# Mutating a minibinder against a Pseudomonadota cytoplasmic protein

The target is a cytoplasmic protein from Pseudomonadota.

Target sequence: MHVISRKPFSDAAKAYPNDAEAIDRTYRVLRSGDFDTPQALRQVFPSLDNFKYKDKWWVLDIGGNNLRLIAFIEFRDNRMYVKHITTHAEYDKLCKRYRKEGD

Starting binder sequence: NISKKELIKLAREVIDEFDRKEEKLETMSKEEIKITLAILSSKVSIVEQLFKNAGFNDDSDTSTIKTLIDIMSDLLNNLIKDNQ

In silico complex, binder last:
Amino acid sequence: MHVISRKPFSDAAKAYPNDAEAIDRTYRVLRSGDFDTPQALRQVFPSLDNFKYKDKWWVLDIGGNNLRLIAFIEFRDNRMYVKHITTHAEYDKLCKRYRKEGD
Amino acid sequence: NISKKELIKLAREVIDEFDRKEEKLETMSKEEIKITLAILSSKVSIVEQLFKNAGFNDDSDTSTIKTLIDIMSDLLNNLIKDNQ
Repeated sequence: MHVISRKPFSDAAKAYPNDAEAIDRTYRVLRSGDFDTPQALRQVFPSLDNFKYKDKWWVLDIGGNNLRLIAFIEFRDNRMYVKHITTHAEYDKLCKRYRKEGD
Repeated sequence: NISKKELIKLAREVIDEFDRKEEKLETMSKEEIKITLAILSSKVSIVEQLFKNAGFNDDSDTSTIKTLIDIMSDLLNNLIKDNQ
């Protein structure tokens, strides 16, 4: 999948060193695979779910429940645009913000 | 007059240019990086102005354009901060 970009992964690995291996593995798996459908991606990342507040936005877990990746995904074109790699606490803050914008 | 689909295509082309240029920054001089960022900044501004001027109705394609513009802005800001 064309993953735009590597920077959020490298930044997250520096911020969360205990999860660095899981973050790097997630990037490598996403980049090396072809995922034409949500079902295909969910086979590799079972935590994949819709991001409730924005159309075509998705969320998946990194390092079990430690971190969440939030991305805009164009499955037809095998493209992912990573918006956030966050803790659960920051994820809750982001959800509150996006709910207000979608209001 | 630009269509929503044409603007989506243009936004994707600009994002892909960011992705390619980011990979090459390690090989560029500081001056080449500044010029590259200025050109990319101008392209983001053009897409933003085209969107603002189009007055599109609020549908799925318009939401996609807004998202792609936000992605471009994030990419630009990160590259500028990293290369100051």

Every structure and binding effect described here is computed, not measured.

## Helices 1 and 3 against the target's sheet

The first step, p.Asp19Glu + p.Leu75Val in the binder, is predicted to be highly damaging. On helix 1, Glu19 trades a hydrogen bond to target His2 for contacts with target Ile4, Arg79 and Tyr81. On helix 3, the shorter Val75 meets target Ser5 instead of Ile4, and binder Ile15 also leaves Ile4. The lost hydrophobic packing may outweigh the new salt bridge to Arg79.

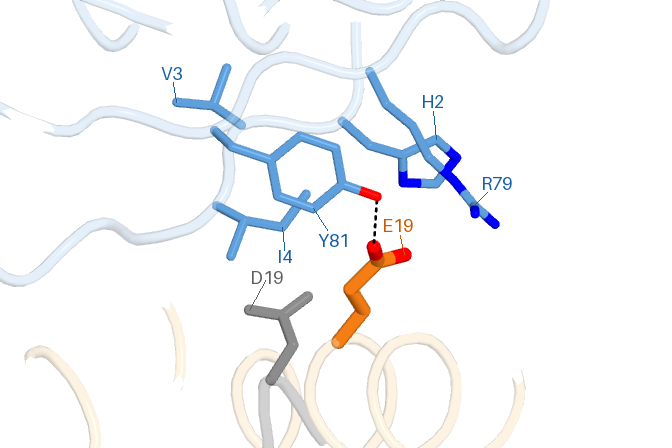
Close-up of p.Asp19Glu near target His2, Ile4, Arg79 and Tyr81, with the old side chain gray, the new one orange and target residues blue. Here and below, any dashes link polar atoms that lie close in one sampled model; the text goes by what most predictions agree on, which may be fewer bonds.

With p.Arg12Leu + p.Asp74Glu, the design is predicted to bind far worse than the parent sequence, the best design so far. In the parent, binder Arg12 forms salt bridges with target Glu74 and Asp77, and binder Asp74 pairs with target Lys83. Leucine cannot replace those ion pairs, but the variant has no reliable placement, so the cause is uncertain.

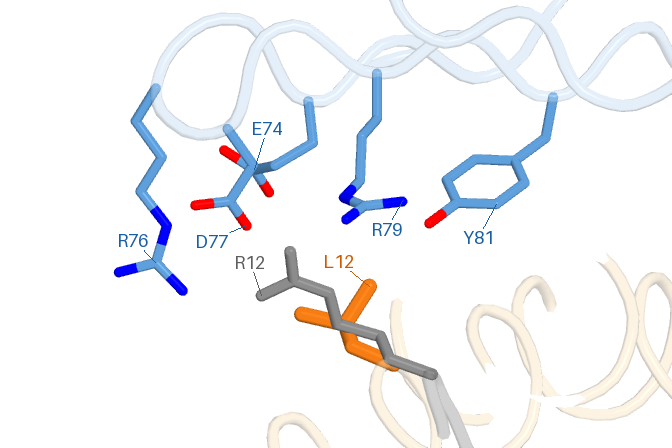
The p.Arg12Leu mutation beside target Glu74, Asp77 and Arg79.

Next, p.Asp19Val + p.Thr67Asp is predicted to be tolerated, with no clear gain. Val19 gives up target His2 and rests against Ile4. Binder Thr67 lies against target Trp57 and Phe72; aspartate keeps the Phe72 contact, hydrogen-bonds to Trp57 and pairs with target Lys54. Gains and losses may balance, and the parent sequence stays.

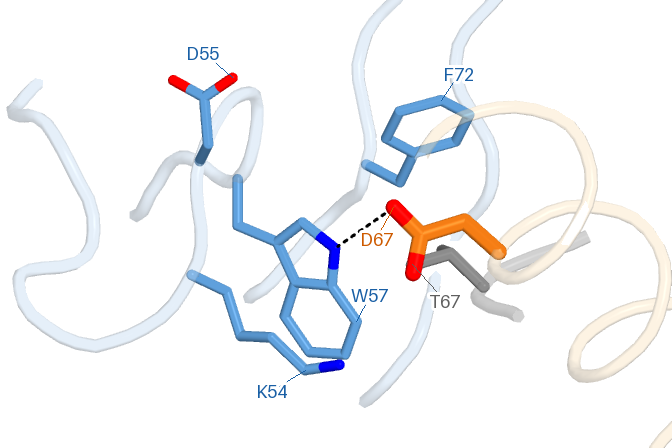
The p.Thr67Asp mutation among target Lys54, Trp57 and Phe72.

The pair p.Arg12Asn + p.Ser60Val is computed to be strongly unfavorable. Neither new residue holds a lasting contact, so the salt bridges to target Glu74 and Asp77 disappear along with Ser60's hydrogen bond to target Asp55. Binder Ile71 also leaves target Phe72. Asparagine is probably too short here, and valine has no hydroxyl to offer.

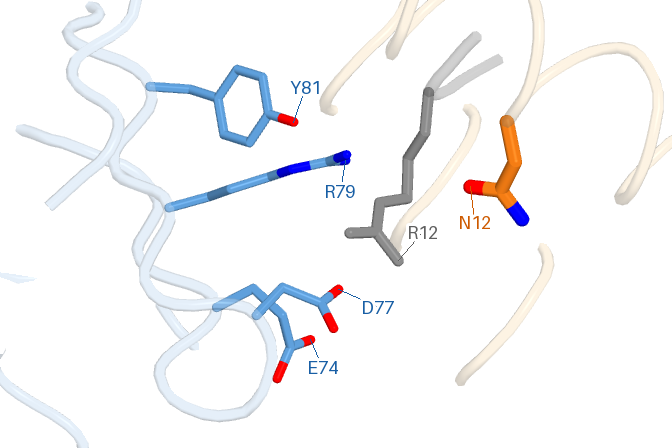
The p.Arg12Asn mutation facing target Glu74, Asp77 and Arg79.

On helix 3, p.Thr67Leu + p.Ile71Arg underperforms badly in silico. The original side chains together cover target Trp57, Phe72 and Tyr81. Pushing a charged arginine into this aromatic patch is plausibly costly, although no trustworthy complex emerges and the leucine may share the blame.

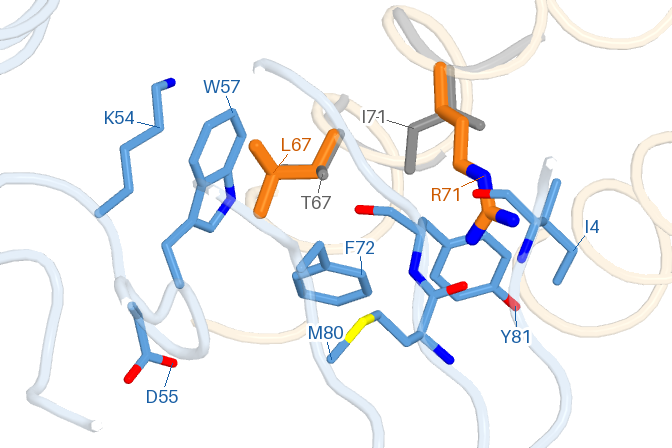
The p.Thr67Leu + p.Ile71Arg variant laid onto the parent's pose, near target Trp57, Phe72 and Tyr81.

The step p.Asp16Ser + p.Asn78His is predicted to be severely damaging. Ser16 loses the salt bridge to target Arg79, and His78 only grazes target Lys7, where asparagine sat against it. The binder shifts: its Asp19 takes over Arg79, while its Arg12 lets go of target Glu74 and Asp77. Asp16 may therefore help hold helix 1 in register.

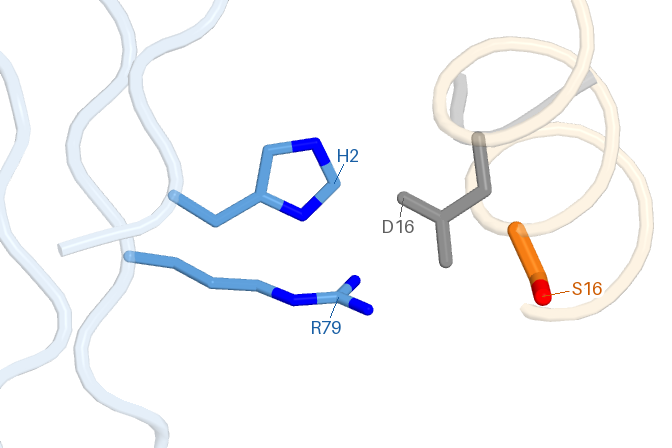
The p.Asp16Ser mutation with target His2 and Arg79.

A binder carrying p.Ser60Arg + p.Ile71Tyr is predicted to bind much worse. Arg60 drops the bond to target Asp55 and finds no stable partner. Tyr71 leaves target Phe72, lies along Tyr81, Val82 and Lys83, and hydrogen-bonds to the target backbone at Ile4 and Val82. These look like useful interactions, so the contacts alone do not explain a loss this large.

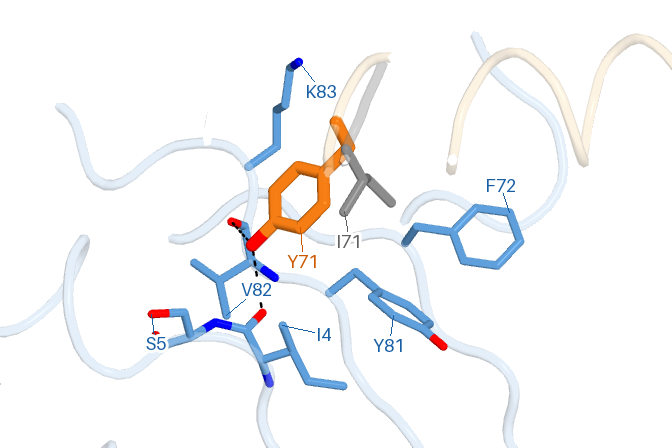
The p.Ile71Tyr mutation amid target Ile4, Phe72, Tyr81, Val82 and Lys83.

Combining p.Glu22Trp + p.Thr64Asp is computed to be very unfavorable. In the parent, Glu22 merely brushes target Ser5 and Lys7, while Thr64 sits against target Phe72. Added bulk at the rim or a carboxylate beside that ring could be responsible, but the variant's position is too uncertain to tell.

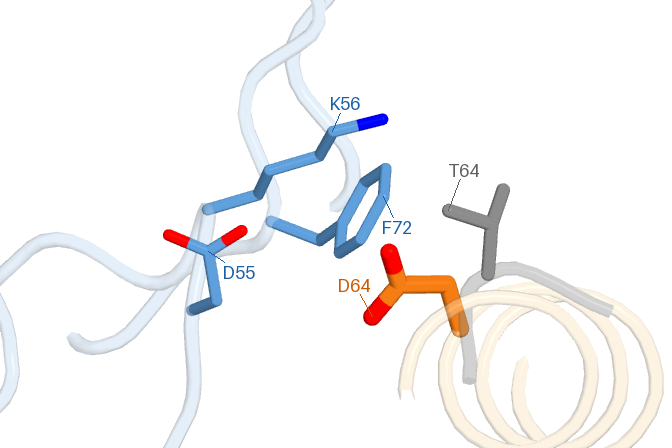
The p.Thr64Asp mutation near target Asp55, Lys56 and Phe72.

## The target's Lys56 loop and Asp77 patch

Still on the starting binder, p.Asp19Ala + p.Ser60Asp is predicted to be advantageous, and the variant becomes the parent sequence. Asp60 replaces the hydrogen bond to target Asp55 with a salt bridge to target Lys56, though Asp55's like charge remains close. Ala19 releases target His2, which now bonds to binder Asp16. Binder Glu22 gains a bond to target Ser5, while Thr64 leaves target Phe72. Either the new ion pair or the rearrangement on helix 1 could account for the gain.

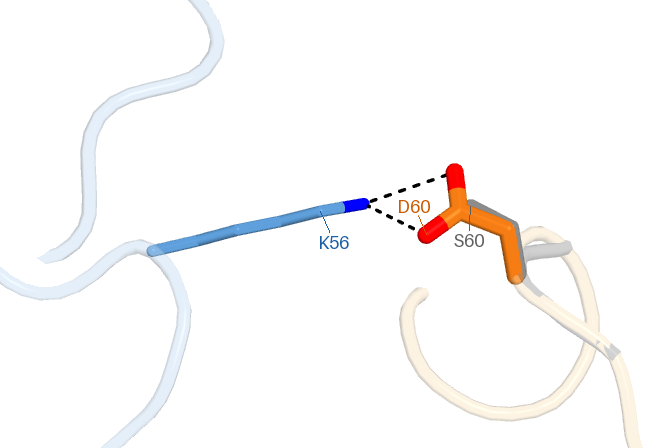
The p.Ser60Asp mutation beside target Lys56, with the earlier binder laid onto the variant's pose.

Against this parent, p.Arg12Trp + p.Thr67Ser is computed to be roughly neutral and is not kept. Trp12 forfeits arginine's salt bridges but hydrogen-bonds to target Asp77 and spreads over target Ile4, Phe72, Arg79, Met80 and Tyr81. Ser67 retains target Phe72 but not Trp57. Binder Ile15 and Leu68 both leave Tyr81, so the indole may gain packing at its neighbors' expense.

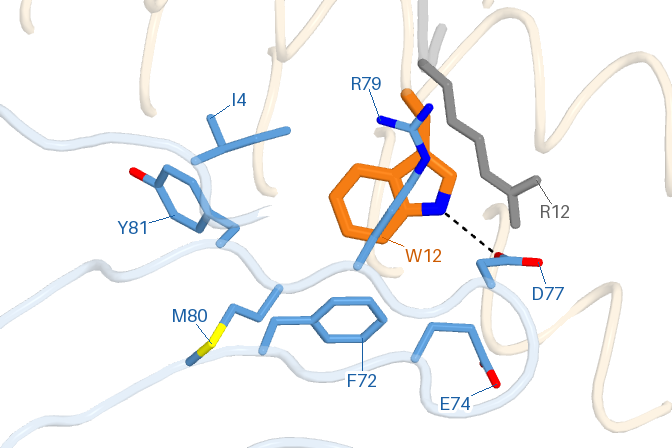
The p.Arg12Trp mutation with target Ile4, Phe72, Asp77, Arg79 and Tyr81.

The related p.Arg12Lys + p.Thr67Ser underperforms the parent in silico. Lys12 keeps the salt bridges to target Glu74 and Asp77 but lacks arginine's packing against Asp77 and Arg79. Ser67 hydrogen-bonds to target Trp57, while binder Asp16 loses target His2 and Ile71 loses target Phe72. Only position 12 differs from the preceding variant, which suggests that a broad, flat side chain is worth more here than positive charge alone.

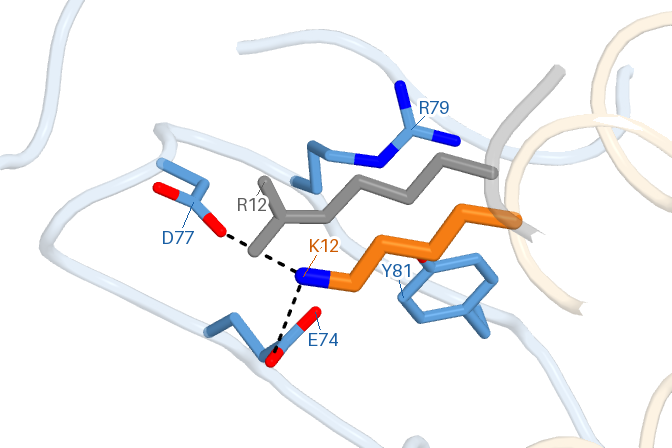
The p.Arg12Lys mutation opposite target Glu74, Asp77 and Arg79.

Introducing p.Thr67Ser + p.Asp74Pro is predicted to be damaging. Ser67 again bonds to target Trp57, but Pro74 hardly reaches target Lys83, aspartate's salt-bridge partner, and binder Asp16 loses target His2. Proline also lacks the backbone NH that a helix uses, making it the likelier culprit.

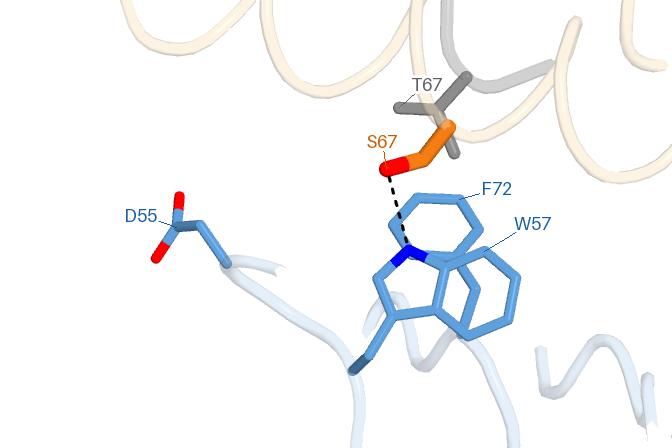
The p.Thr67Ser mutation next to target Asp55, Trp57 and Phe72.

## Helix 1 and the margins of the interface

The mutations p.Glu13Ala + p.Ser73Asn are predicted to be tolerated, without benefit, and are not carried forward. Neither position engages the target consistently before or after, which fits the unchanged outcome.

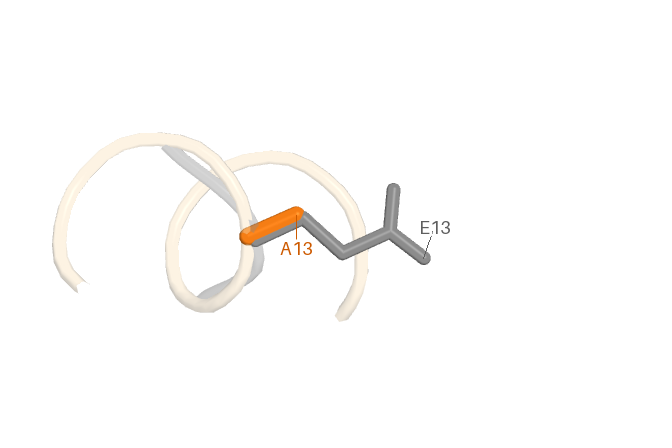
The p.Glu13Ala mutation, with no target residue near enough to draw.

With p.Ala19Asp + p.Asn53Asp, the design is predicted to bind worse. The restored Asp19 only skims target His2, Val3 and Ser5, and binder Asp16 loses its bond to His2. Position 53, on helix 2, stays out of contact. An acid at 19 may disturb the neighboring Asp16, though an effect of Asp53 cannot be excluded.

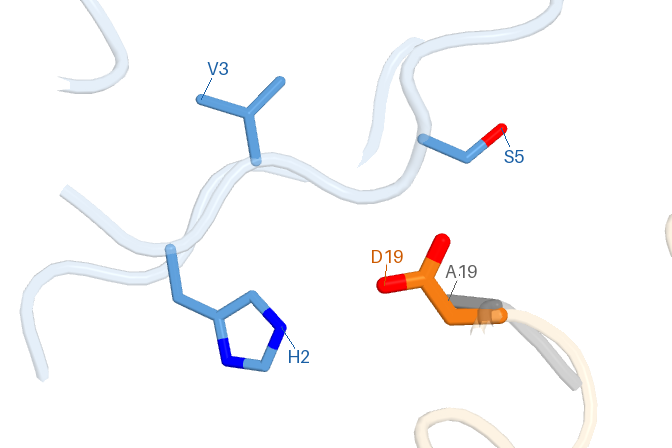
The p.Ala19Asp mutation near target His2, Val3 and Ser5.

The step p.Arg12Phe + p.Ile15Val is computed to be sharply unfavorable. Phe12 leans on target Phe72, Glu74 and Arg79 but has no polar group for Asp77. Val15 still touches target Ile4 and Tyr81, yet binder Asp16 loses its salt bridge to Arg79 and binder Leu68 leaves Tyr81. Both the missing polar anchor and the smaller residue at 15 may contribute.

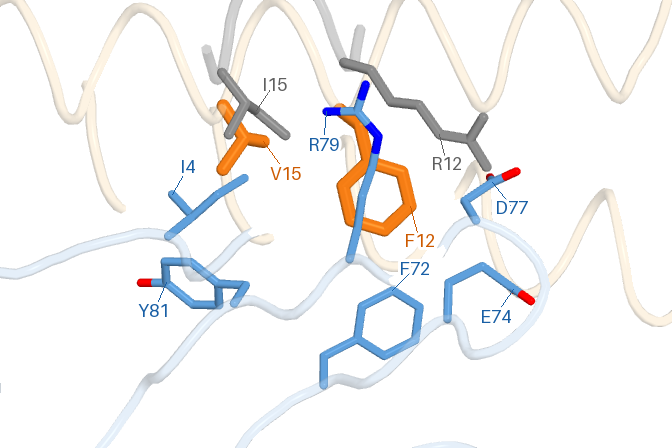
The p.Arg12Phe + p.Ile15Val mutations with target Ile4, Phe72, Glu74, Arg79 and Tyr81.

For p.Phe18Met + p.Glu31Ser, predicted binding is about the same, and the parent sequence stands. These sites on helices 1 and 2 make no persistent target contact in either version, so there is probably little to gain or lose.

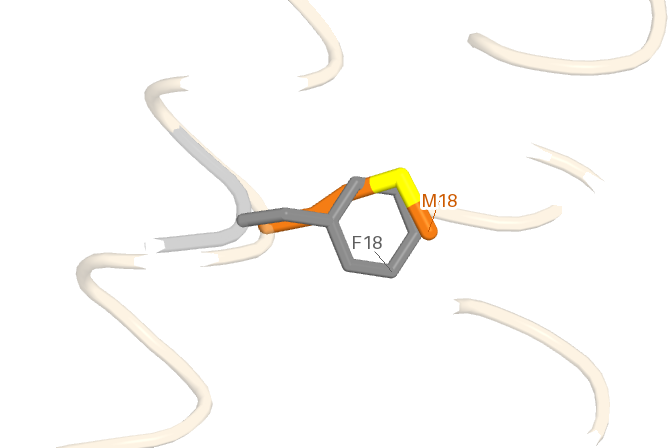
The p.Phe18Met mutation, with no target residue within drawing range.

## Around target Asp77 and Trp57

The variant p.Arg12Tyr + p.Thr67Asn outperforms the parent sequence in silico and replaces it. Tyr12 gives up the salt bridges but hydrogen-bonds to target Asp77 and stays against Arg79. Asn67 keeps threonine's contact with target Phe72 and hydrogen-bonds to target Trp57 and the Asp55 backbone. Binder Asp60 and Asp61 now pair with target Arg76, while binder Asp82 loses target Lys7. Well-placed polar groups seem to help, but neither mutation can take sole credit.

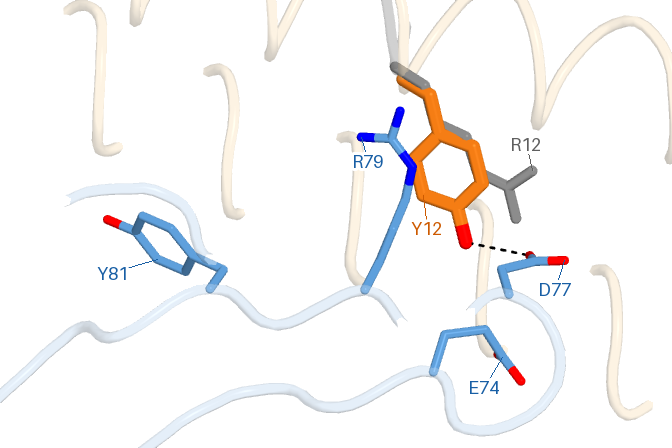
The p.Arg12Tyr mutation beside target Glu74, Asp77 and Arg79.

Adding p.Lys24Glu + p.Asp70Trp is computed to be favorable, and both mutations are kept. Binder Asp70 formed a salt bridge with target Lys54; tryptophan instead nestles against target Lys54, Trp57 and Lys83, where an aromatic ring and long lysine chains suit an indole. Binder Asp74 gains packing with Lys83, while Ile71 loses Trp57. Position 24 makes no lasting contact either way, so Trp70 is the more plausible contributor, though it is not tested alone.

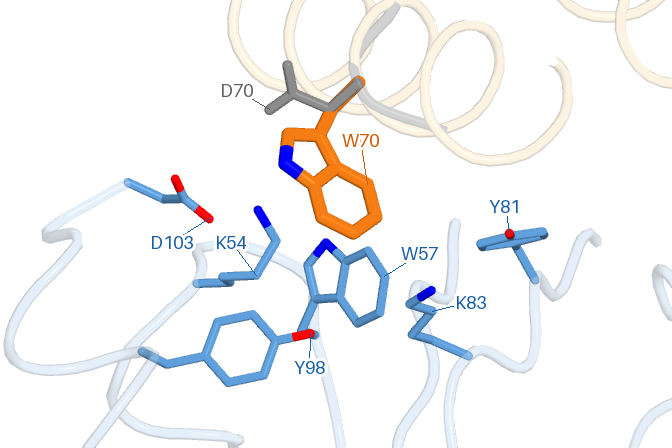
The p.Asp70Trp mutation among target Lys54, Trp57, Tyr81 and Lys83.

## What the target wants from a binder

The best design overall carries p.Arg12Tyr + p.Asp19Ala + p.Lys24Glu + p.Ser60Asp + p.Thr67Asn + p.Asp70Trp. It is predicted to bind far better than the start, through a confidently modelled interface.

Final binder sequence: NISKKELIKLAYEVIDEFARKEEELETMSKEEIKITLAILSSKVSIVEQLFKNAGFNDDDDTSTIKNLIWIMSDLLNNLIKDNQ

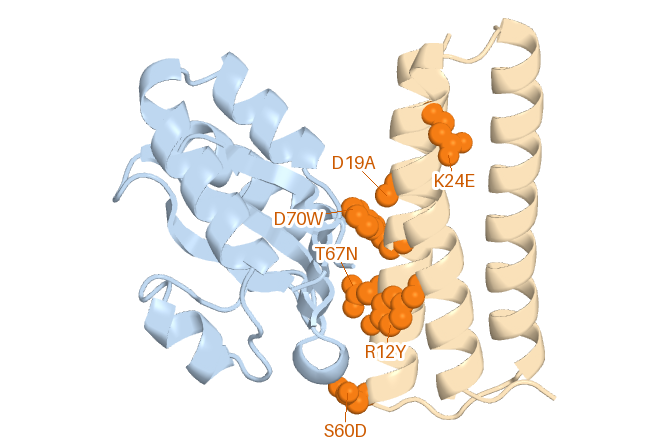
The whole final complex, with the target pale blue, the binder pale orange and side chains that differ from the start as orange spheres.

The predictions favor a hydrophobic center, with binder Ile15, Leu68, Ile71 and Leu75 covering target Ile4, Phe72 and Tyr81, extended by a large aromatic at 70 beside target Trp57. Binder position 12 does best with a flat side chain that can both lie against target Arg79 and donate a hydrogen bond to Asp77, as tyrosine, tryptophan and arginine can. At binder position 67, they favor a compact polar residue that reaches target Trp57 and the Asp55 backbone.

Around this center, the favored binder presents acids to the target's basic residues: Asp16 to Arg79, Asp60 to Lys56 and Arg76, Asp61 to Arg76, and Asp74 to Lys83. Binder position 19 seems best small and uncharged.

Because the mutations come in pairs, individual warnings are inferences. The predictions argue against removing the binder's acids at 16 or 74, shrinking its hydrophobic residues at 15 or 75, placing arginine or tyrosine at 71, adding an acid at 64, and putting proline within helix 3.